The starting design was an antibody Fv set against the strands and adjoining loops of a cyanovirin-N domain-containing protein from Dikarya. All structures and outcomes described here were computed, and only experiments could confirm them.

Target sequence: MQFNRLTLLIAAAALTGLSQAYVVQLYTGTECTGDSWERNVWDNTCAHEKGFQSFRMTTNGGSLQLMTIYSPQACAGVSTFQGCVTGVNSITLGQCFNAVNGAGGSNALSSYSSAAHCPN

Starting design: VH: EVQLVQSGAEVKKPGSSVKVSCKASGGTFRNYAISWVRQAPGQGLEWMGVISPMFDNTNYAQKFQGRVTITADESTSTAYMELSSLRSEDTAVYYCARTNIPYGDGSGLEYWGQGTLVTVSS VL: NFMLTQPHSVSESPGKTVTISCTRSSGSIGSQFVQWYQQRPGSAPTTVIYDDNKRPSGVPDRFSGSIDSSSNSASLTISGLKTEDEADYYCQSDDDSVNHLVFGGGTKLTVL

Computed backbone of the complex, before any changes:
Amino acid sequence: MQFNRLTLLIAAAALTGLSQAYVVQLYTGTECTGDSWERNVWDNTCAHEKGFQSFRMTTNGGSLQLMTIYSPQACAGVSTFQGCVTGVNSITLGQCFNAVNGAGGSNALSSYSSAAHCPN
Amino acid sequence: EVQLVQSGAEVKKPGSSVKVSCKASGGTFRNYAISWVRQAPGQGLEWMGVISPMFDNTNYAQKFQGRVTITADESTSTAYMELSSLRSEDTAVYYCARTNIPYGDGSGLEYWGQGTLVTVSS
Amino acid sequence: NFMLTQPHSVSESPGKTVTISCTRSSGSIGSQFVQWYQQRPGSAPTTVIYDDNKRPSGVPDRFSGSIDSSSNSASLTISGLKTEDEADYYCQSDDDSVNHLVFGGGTKLTVL
Repeated sequence: MQFNRLTLLIAAAALTGLSQAYVVQLYTGTECTGDSWERNVWDNTCAHEKGFQSFRMTTNGGSLQLMTIYSPQACAGVSTFQGCVTGVNSITLGQCFNAVNGAGGSNALSSYSSAAHCPN
Repeated sequence: EVQLVQSGAEVKKPGSSVKVSCKASGGTFRNYAISWVRQAPGQGLEWMGVISPMFDNTNYAQKFQGRVTITADESTSTAYMELSSLRSEDTAVYYCARTNIPYGDGSGLEYWGQGTLVTVSS
Repeated sequence: NFMLTQPHSVSESPGKTVTISCTRSSGSIGSQFVQWYQQRPGSAPTTVIYDDNKRPSGVPDRFSGSIDSSSNSASLTISGLKTEDEADYYCQSDDDSVNHLVFGGGTKLTVL
């Protein structure tokens, strides 16, 4: 019984510590105005998105995840925003950020674990 | 030009395994995810799972979790799909397909292999 | 988790226009890009529309894609129908809550 409870607690912690996604609300206008939709961005992925100009992070991701937002080439273009999803000086949950490149918006988000950029 | 060339047709007995290969040419193999999609006779397309070679991470459809293993070998630019514990309903054409965007999330399947027929018969 | 529902079959005469619908069961169709694939008998699928409304190189401009938020659906429209357009057509989108691809059930287009 105790071994089984300990195993369950370790398994639950391991499952919550596996690949994670941060979640954003993406907006067509700046200042989190206009039409919006939700997007899960899983660690070690590039999320190809419809054009957006601002966002809020609504759910934190994993401890090492670095959010990068891009324009106009998906995950290969100019970075329009970068920040850690947790930790000291991380992206504040619910805060609106613009993610624009001159007159243009963004069309991709990535999440890549980086202990160098996103230390605890 | 991107091309995906798959291994040849196979006939298998129930309970065995099959491993289908997908050799990519004409691009940067490690930058693009490879999905596996199957189609039973007279049926629609069914997504099985994906690998991102750069990160060596996989994601499997729930239906195949525990029976499918997808791997990639960067040195040969080849992805593999292995399906175990085969049943007659696994008779299908198996396709590999590459995404149209680097690192593969939220993208469509731009390039398709020719398909590999796997027949499972007793 | 959501489903993409397509009509089982559609038919129309050469030279006419047909529209194939793709309805998302839950969540917004507009939250993720929609792709369309054409599959002729005995052949691998090929992409005719990606990112809702874009055509790959070599796909004729008589193929177009659209999104309708009010019906929560995507549509593939083929104008100037040719007999060579007779094929099965599949829509596809992503379920980012589990990071999976979702295919519609497919539509058989008959050109009479």

Residues are numbered sequentially along each chain, not by an antibody scheme. In CDR-H3, heavy D105 paired its backbone with those of target C46 and H48, while heavy I101 rested against target H48. Two basic target residues met acidic partners: R39 formed salt bridges with heavy D105 and light D96, and K50 with light D52. Light F33 lay across target H48, E49 and K50, and heavy F55 covered target N44 and Y112.

## Round 1: Light 30, 52 and 99

Light G30E/D52E/N99Y scored far below the starting design, which remained the running best. Light G30 had hydrogen-bonded to target K50 through its backbone, light D52 had paired with the same lysine, and light N99 had leaned on target W42. Every replacement was larger, so crowding was plausible, but the variant could not be placed reliably enough to tell.

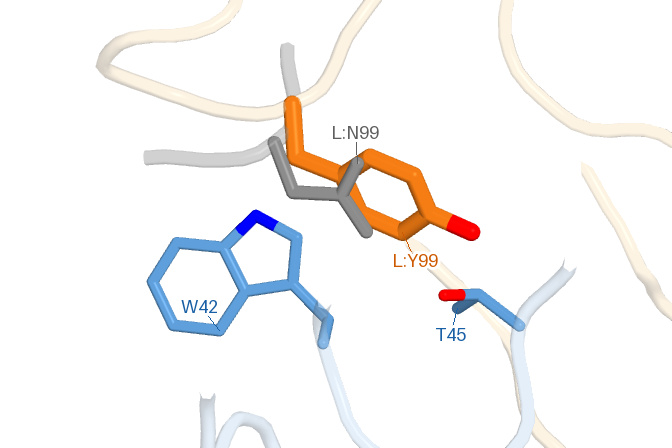
Light N99Y near target W42 and T45, with the old side chain in gray, the new one in orange and target residues in blue. Only one of the repeated predictions is pictured each time, with dashes for its possible hydrogen bonds; the text counts only contacts that most of the models share.

## Round 2: Light 33 and 99

With light F33A/N99D, the design scored far below the running best. Alanine removed the CDR-L1 ring that had covered target H48, E49 and K50, and aspartate put a charge where neutral light N99 had met target W42. Either could have been costly, and no dependable arrangement emerged to distinguish them.

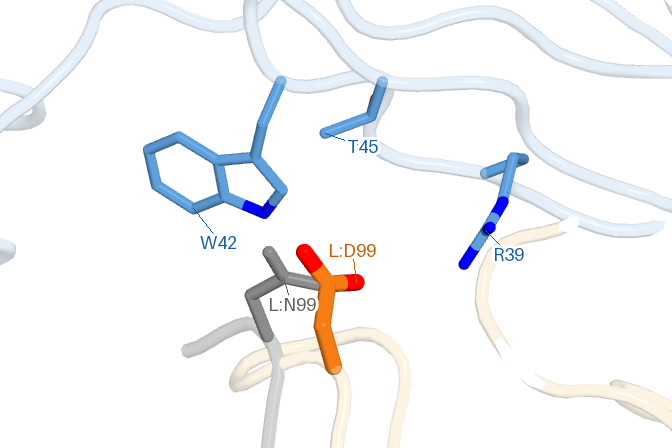
Light N99D with target R39, W42 and T45.

## Round 3: Heavy 103, light 96 and 100

Heavy Y103E with light D96S/H100E also scored far below the running best. The new contacts were uncertain. Heavy Y103 had only grazed the target and light H100 had no lasting contact, whereas light D96 had combined its salt bridge to target R39 with hydrogen bonds to target N40 and W42. Losing that CDR-L3 carboxylate was a likely cause, though it was not tested alone.

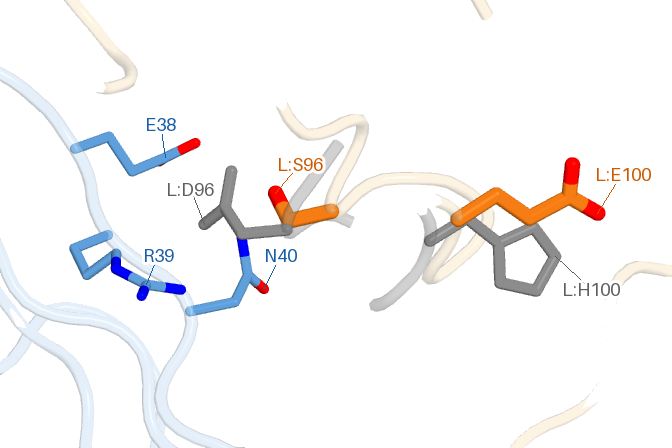
Light D96S/H100E, laid onto the earlier design's pose, with target E38, R39 and N40.

## Round 4: Heavy 105 and 106

Heavy D105T/G106D scored above the running best, and both changes were carried forward. In effect, the acid moved one step along CDR-H3. Heavy D106 took over the salt bridge to target R39, which the glycine had merely brushed. Heavy T105 gave up the earlier backbone pairing and made only faint contact with target T45.

Elsewhere, light S31 came to rest on target W37 and light Q32 gained a hydrogen bond to target R39. The relocated charge may have let both chains fit better around the arginine, but neither change could be credited separately.

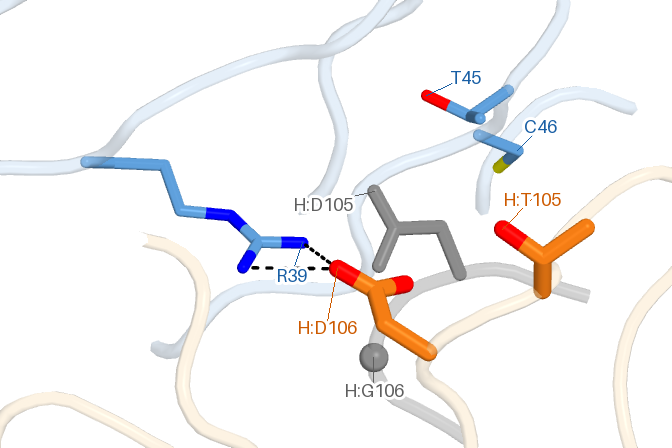
Heavy D105T/G106D with target R39, T45 and C46, the old binder laid onto the new pose.

## Round 5: Heavy 55 and 107, light 97

The combination of heavy F55M/S107I and light S97N scored far below the new running best. Heavy F55 had lain against target N44 and Y112, light S97 had skimmed target N40 and W42, and heavy S107 had no regular partner. Flexible methionine may have been a poor substitute for a flat ring, although the variant's position was too uncertain to show this.

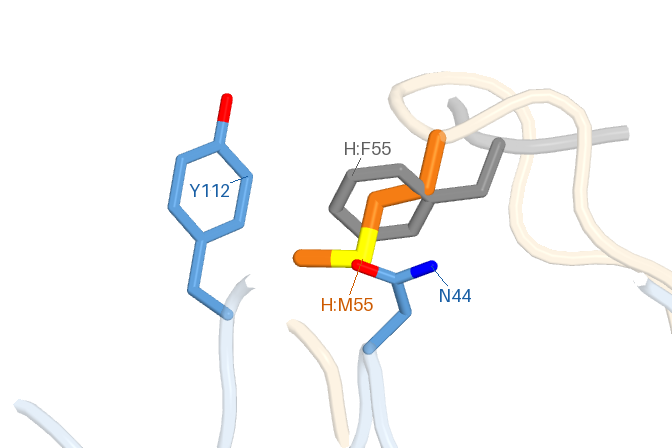
Heavy F55M beside target N44 and Y112.

## Round 6: Heavy 102 and 105, light 56

Heavy P102R/T105D with light P56A scored far below the running best. The old contacts explained little: heavy P102 and T105 had only brushed target C46 and T45, respectively, and light P56 had no stable contact. No reliable complex was obtained. Replacing prolines could have loosened the loops, and the added charges could have disturbed CDR-H3.

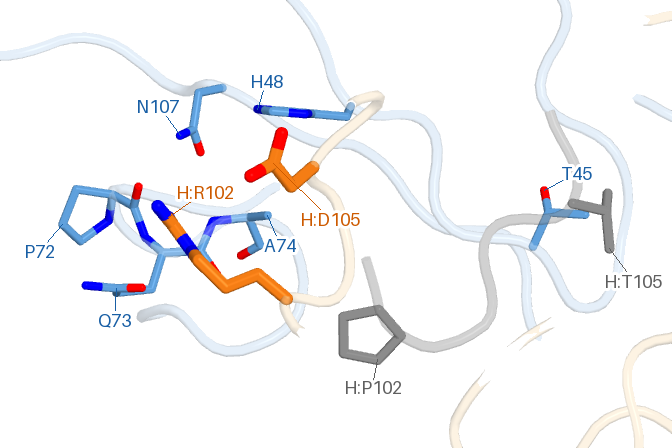
Heavy P102R/T105D, laid onto the earlier design's pose, with target residues including T45, H48 and A74.

## Round 7: Heavy 105 and 107, light 96

A variant carrying heavy T105Q/S107K and light D96Q scored far below the running best. Its placement was unresolved. Glutamine removed the charge that light D96 had offered target R39, while lysine added a positive charge next to heavy D106, another partner of that arginine. Both plausibly made the site less welcoming to a cation, and the longer side chain at heavy 105 may have contributed.

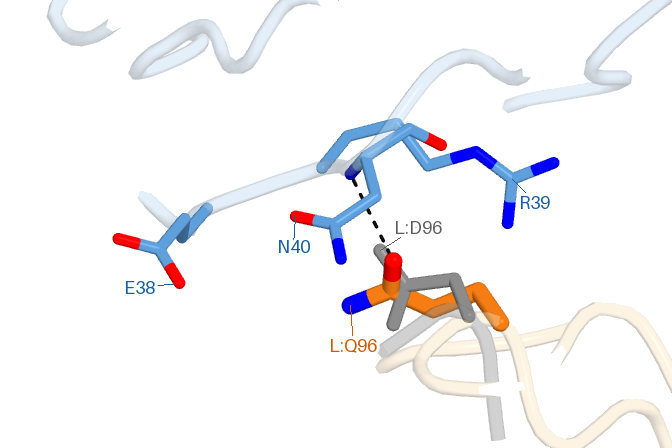
Light D96Q with target E38, R39 and N40.

## Round 8: Heavy 53 and 58, light 33

Heavy P53L/T58I with light F33Y scored above the running best, and all three changes were kept. Light Y33 preserved the ring's contact with target H48, E49 and K50 and added a hydrogen bond to the E49 backbone. Tyrosine suits such places, where a surface to cover lies beside an available polar group.

The binder also shifted, with heavy F55 leaving target Y112 for T45, C46 and S110. Neither heavy 53 nor heavy 58 held a contact before or after, but they may have reshaped CDR-H2, so the gain could not be assigned to tyrosine alone.

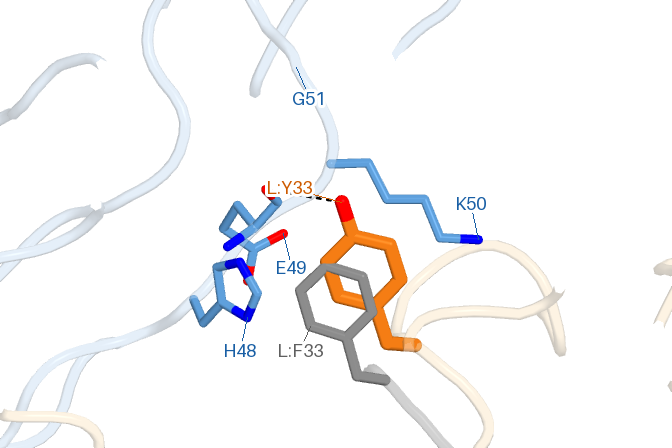
Light F33Y with target H48, E49, K50 and G51.

## Round 9: Heavy 105

On its own, heavy T105D scored below the running best. By this stage heavy T105 sat against target T45 and hydrogen-bonded to the backbone of target C46. Aspartate kept the first contact and lost the second. A hydroxyl can donate a hydrogen bond where a carboxylate cannot, which probably mattered, as might repulsion from neighbouring heavy D106.

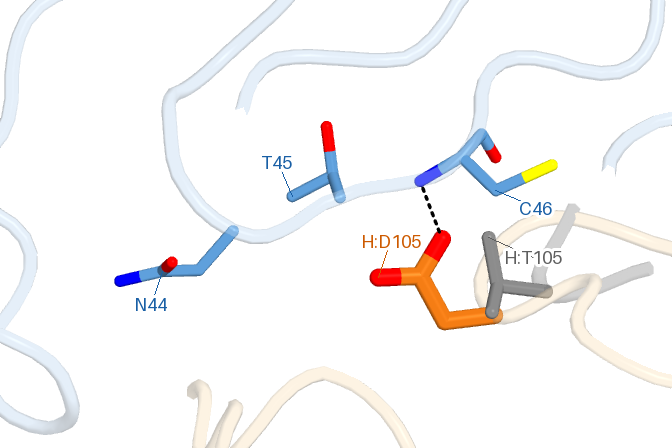
Heavy T105D with target N44, T45 and C46.

## Round 10: Heavy 105, light 52

Pairing heavy T105V with light D52N gave a design that scored far below the running best. Both changes roughly preserved shape while altering chemistry. Valine lacked threonine's hydroxyl for bonding to the target C46 backbone, and asparagine lacked the charge for a salt bridge to target K50. This suggested that at least one of those groups mattered, though the new contacts could not be established.

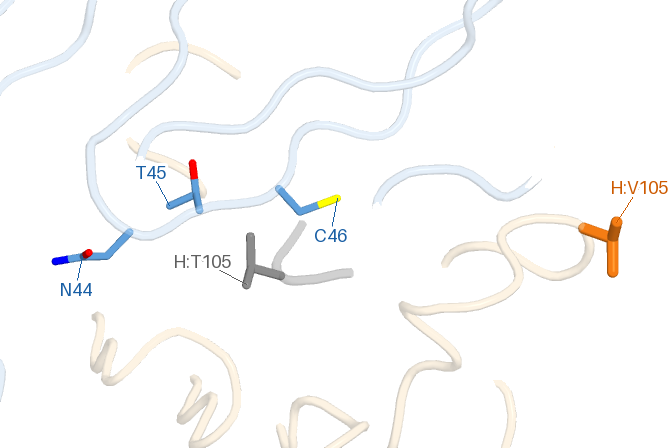
Heavy T105V, laid onto the earlier design's pose, with target N44, T45 and C46.

## Round 11: Heavy 55

Heavy F55T scored below the running best. Phenylalanine had spanned target N44, T45, C46 and S110, whereas threonine reached only N44, albeit with a new hydrogen bond to its backbone. The binder moved, separating heavy Y103 from target A76 and costing heavy T105 its contacts with target T45 and C46. The broad ring therefore seemed to help seat CDR-H3 as well as its own loop.

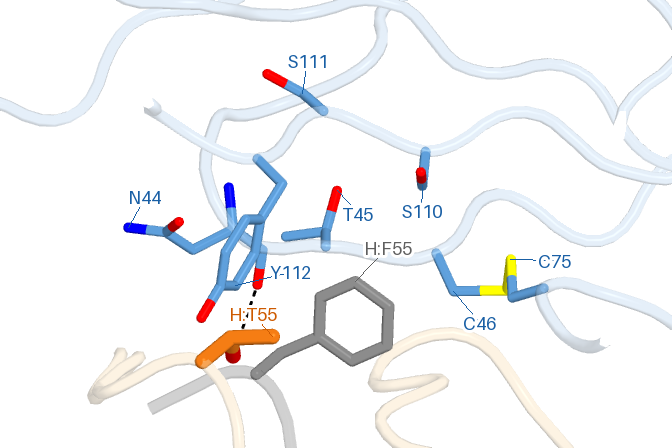
Heavy F55T with target residues including N44, T45, C46 and S110.

## Round 12: Heavy 104

The single change heavy G104A scored above the running best and was retained. Glycine had lightly touched target C46, and alanine did little more, grazing C46 and H48. The clearer gains were next door: heavy T105 formed a backbone-to-backbone hydrogen bond with target C46, and heavy D106 settled against target A47. Alanine restricts the backbone more than glycine does, so it may have favored a loop shape matching the target strand.

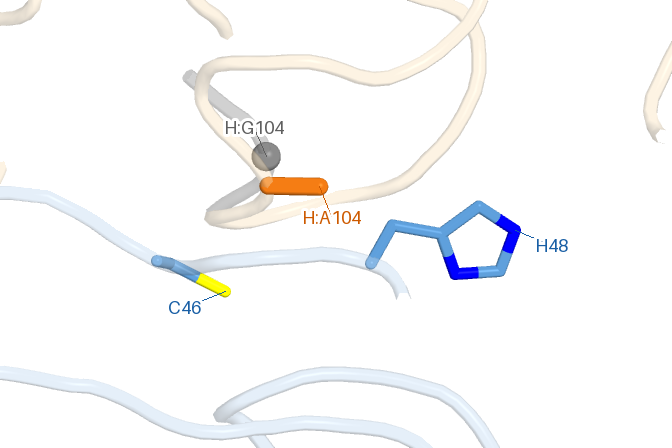
Heavy G104A beside target C46 and H48.

## Round 13: Heavy 55, 102 and 106

Heavy F55R/P102I/D106Q scored far below the running best. Arginine put a charge where heavy F55 had covered uncharged target residues. Glutamine removed the charge of heavy D106, which had bridged to target R39 and also bonded to the target H48 backbone. Heavy P102 had no persistent contact but may have shaped the loop. Without a trustworthy structure, these effects could not be separated.

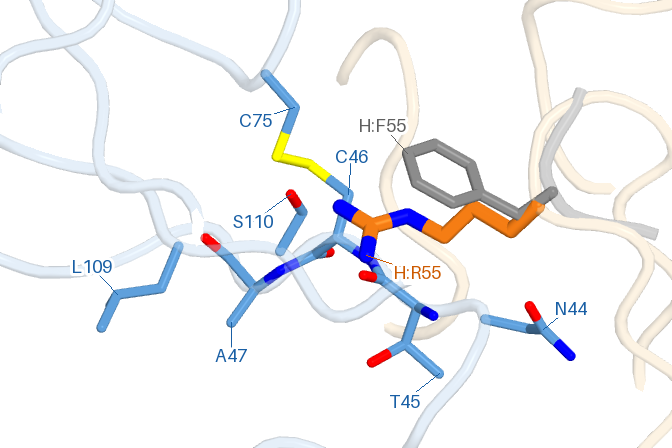
Heavy F55R, laid onto the earlier design's pose, with target residues including N44, T45, C46 and S110.

## Round 14: Light 32 and 96

With light Q32W/D96Q, the design scored far below the running best. Light Q32 had hydrogen-bonded to target R39, while light D96 had lain against that arginine and bonded to target N40 and W42. Bulky tryptophan and a longer, neutral glutamine probably disrupted this polar network, although how the variant sat remained unclear.

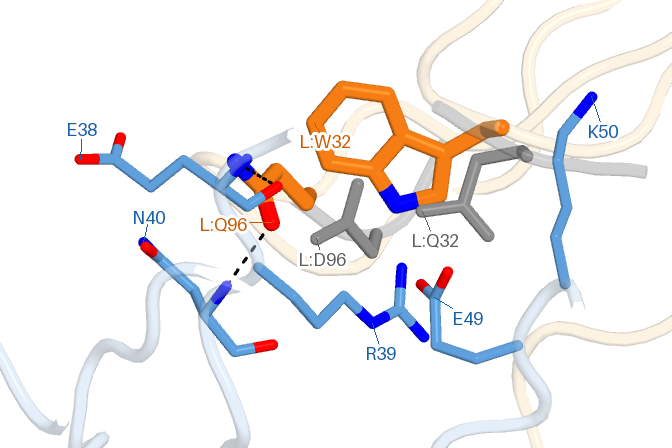
Light Q32W/D96Q with target E38, R39, N40, E49 and K50.

## What the predictions favor

The best design came from round 12 and scored far above the start. It carried heavy P53L/T58I/G104A/D105T/G106D and light F33Y.

Final design: VH: EVQLVQSGAEVKKPGSSVKVSCKASGGTFRNYAISWVRQAPGQGLEWMGVISLMFDNINYAQKFQGRVTITADESTSTAYMELSSLRSEDTAVYYCARTNIPYATDSGLEYWGQGTLVTVSS VL: NFMLTQPHSVSESPGKTVTISCTRSSGSIGSQYVQWYQQRPGSAPTTVIYDDNKRPSGVPDRFSGSIDSSSNSASLTISGLKTEDEADYYCQSDDDSVNHLVFGGGTKLTVL

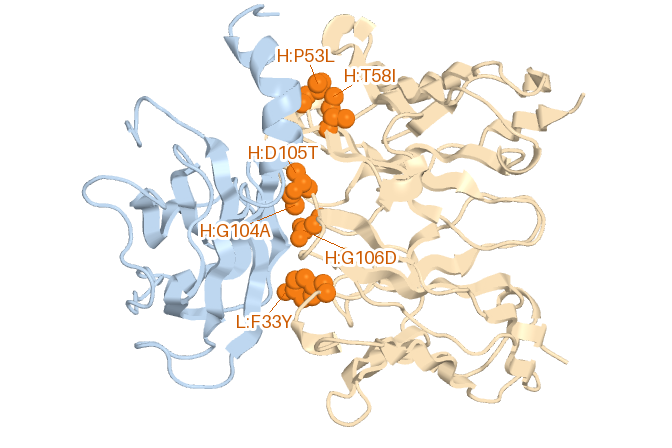
The whole final complex, with the target in pale blue, the binder in pale orange and side chains that differ from the start as orange spheres.

The predictions favored well-placed acids facing the target's basic residues. In the confidently modelled final interface, target R39 formed salt bridges with heavy D106 and light D94, with light Q32 and D96 alongside. Target K50 paired with light D52 and the backbone of light G30.

They also favored aromatic rings at two positions: phenylalanine at heavy 55, and tyrosine at light 33 with its added hydrogen bond. Along target T45 to H48, the preferred CDR-H3 had alanine at heavy 104, hydroxyl-bearing threonine at 105 and the acid at 106.

The clearest things to avoid were a small polar side chain at heavy 55 and a second acid at heavy 105. Removing the ring at light 33, or the charge at light 52, light 96 or heavy 106, also looked unfavorable for predicted binding, although those changes were only ever tested alongside others.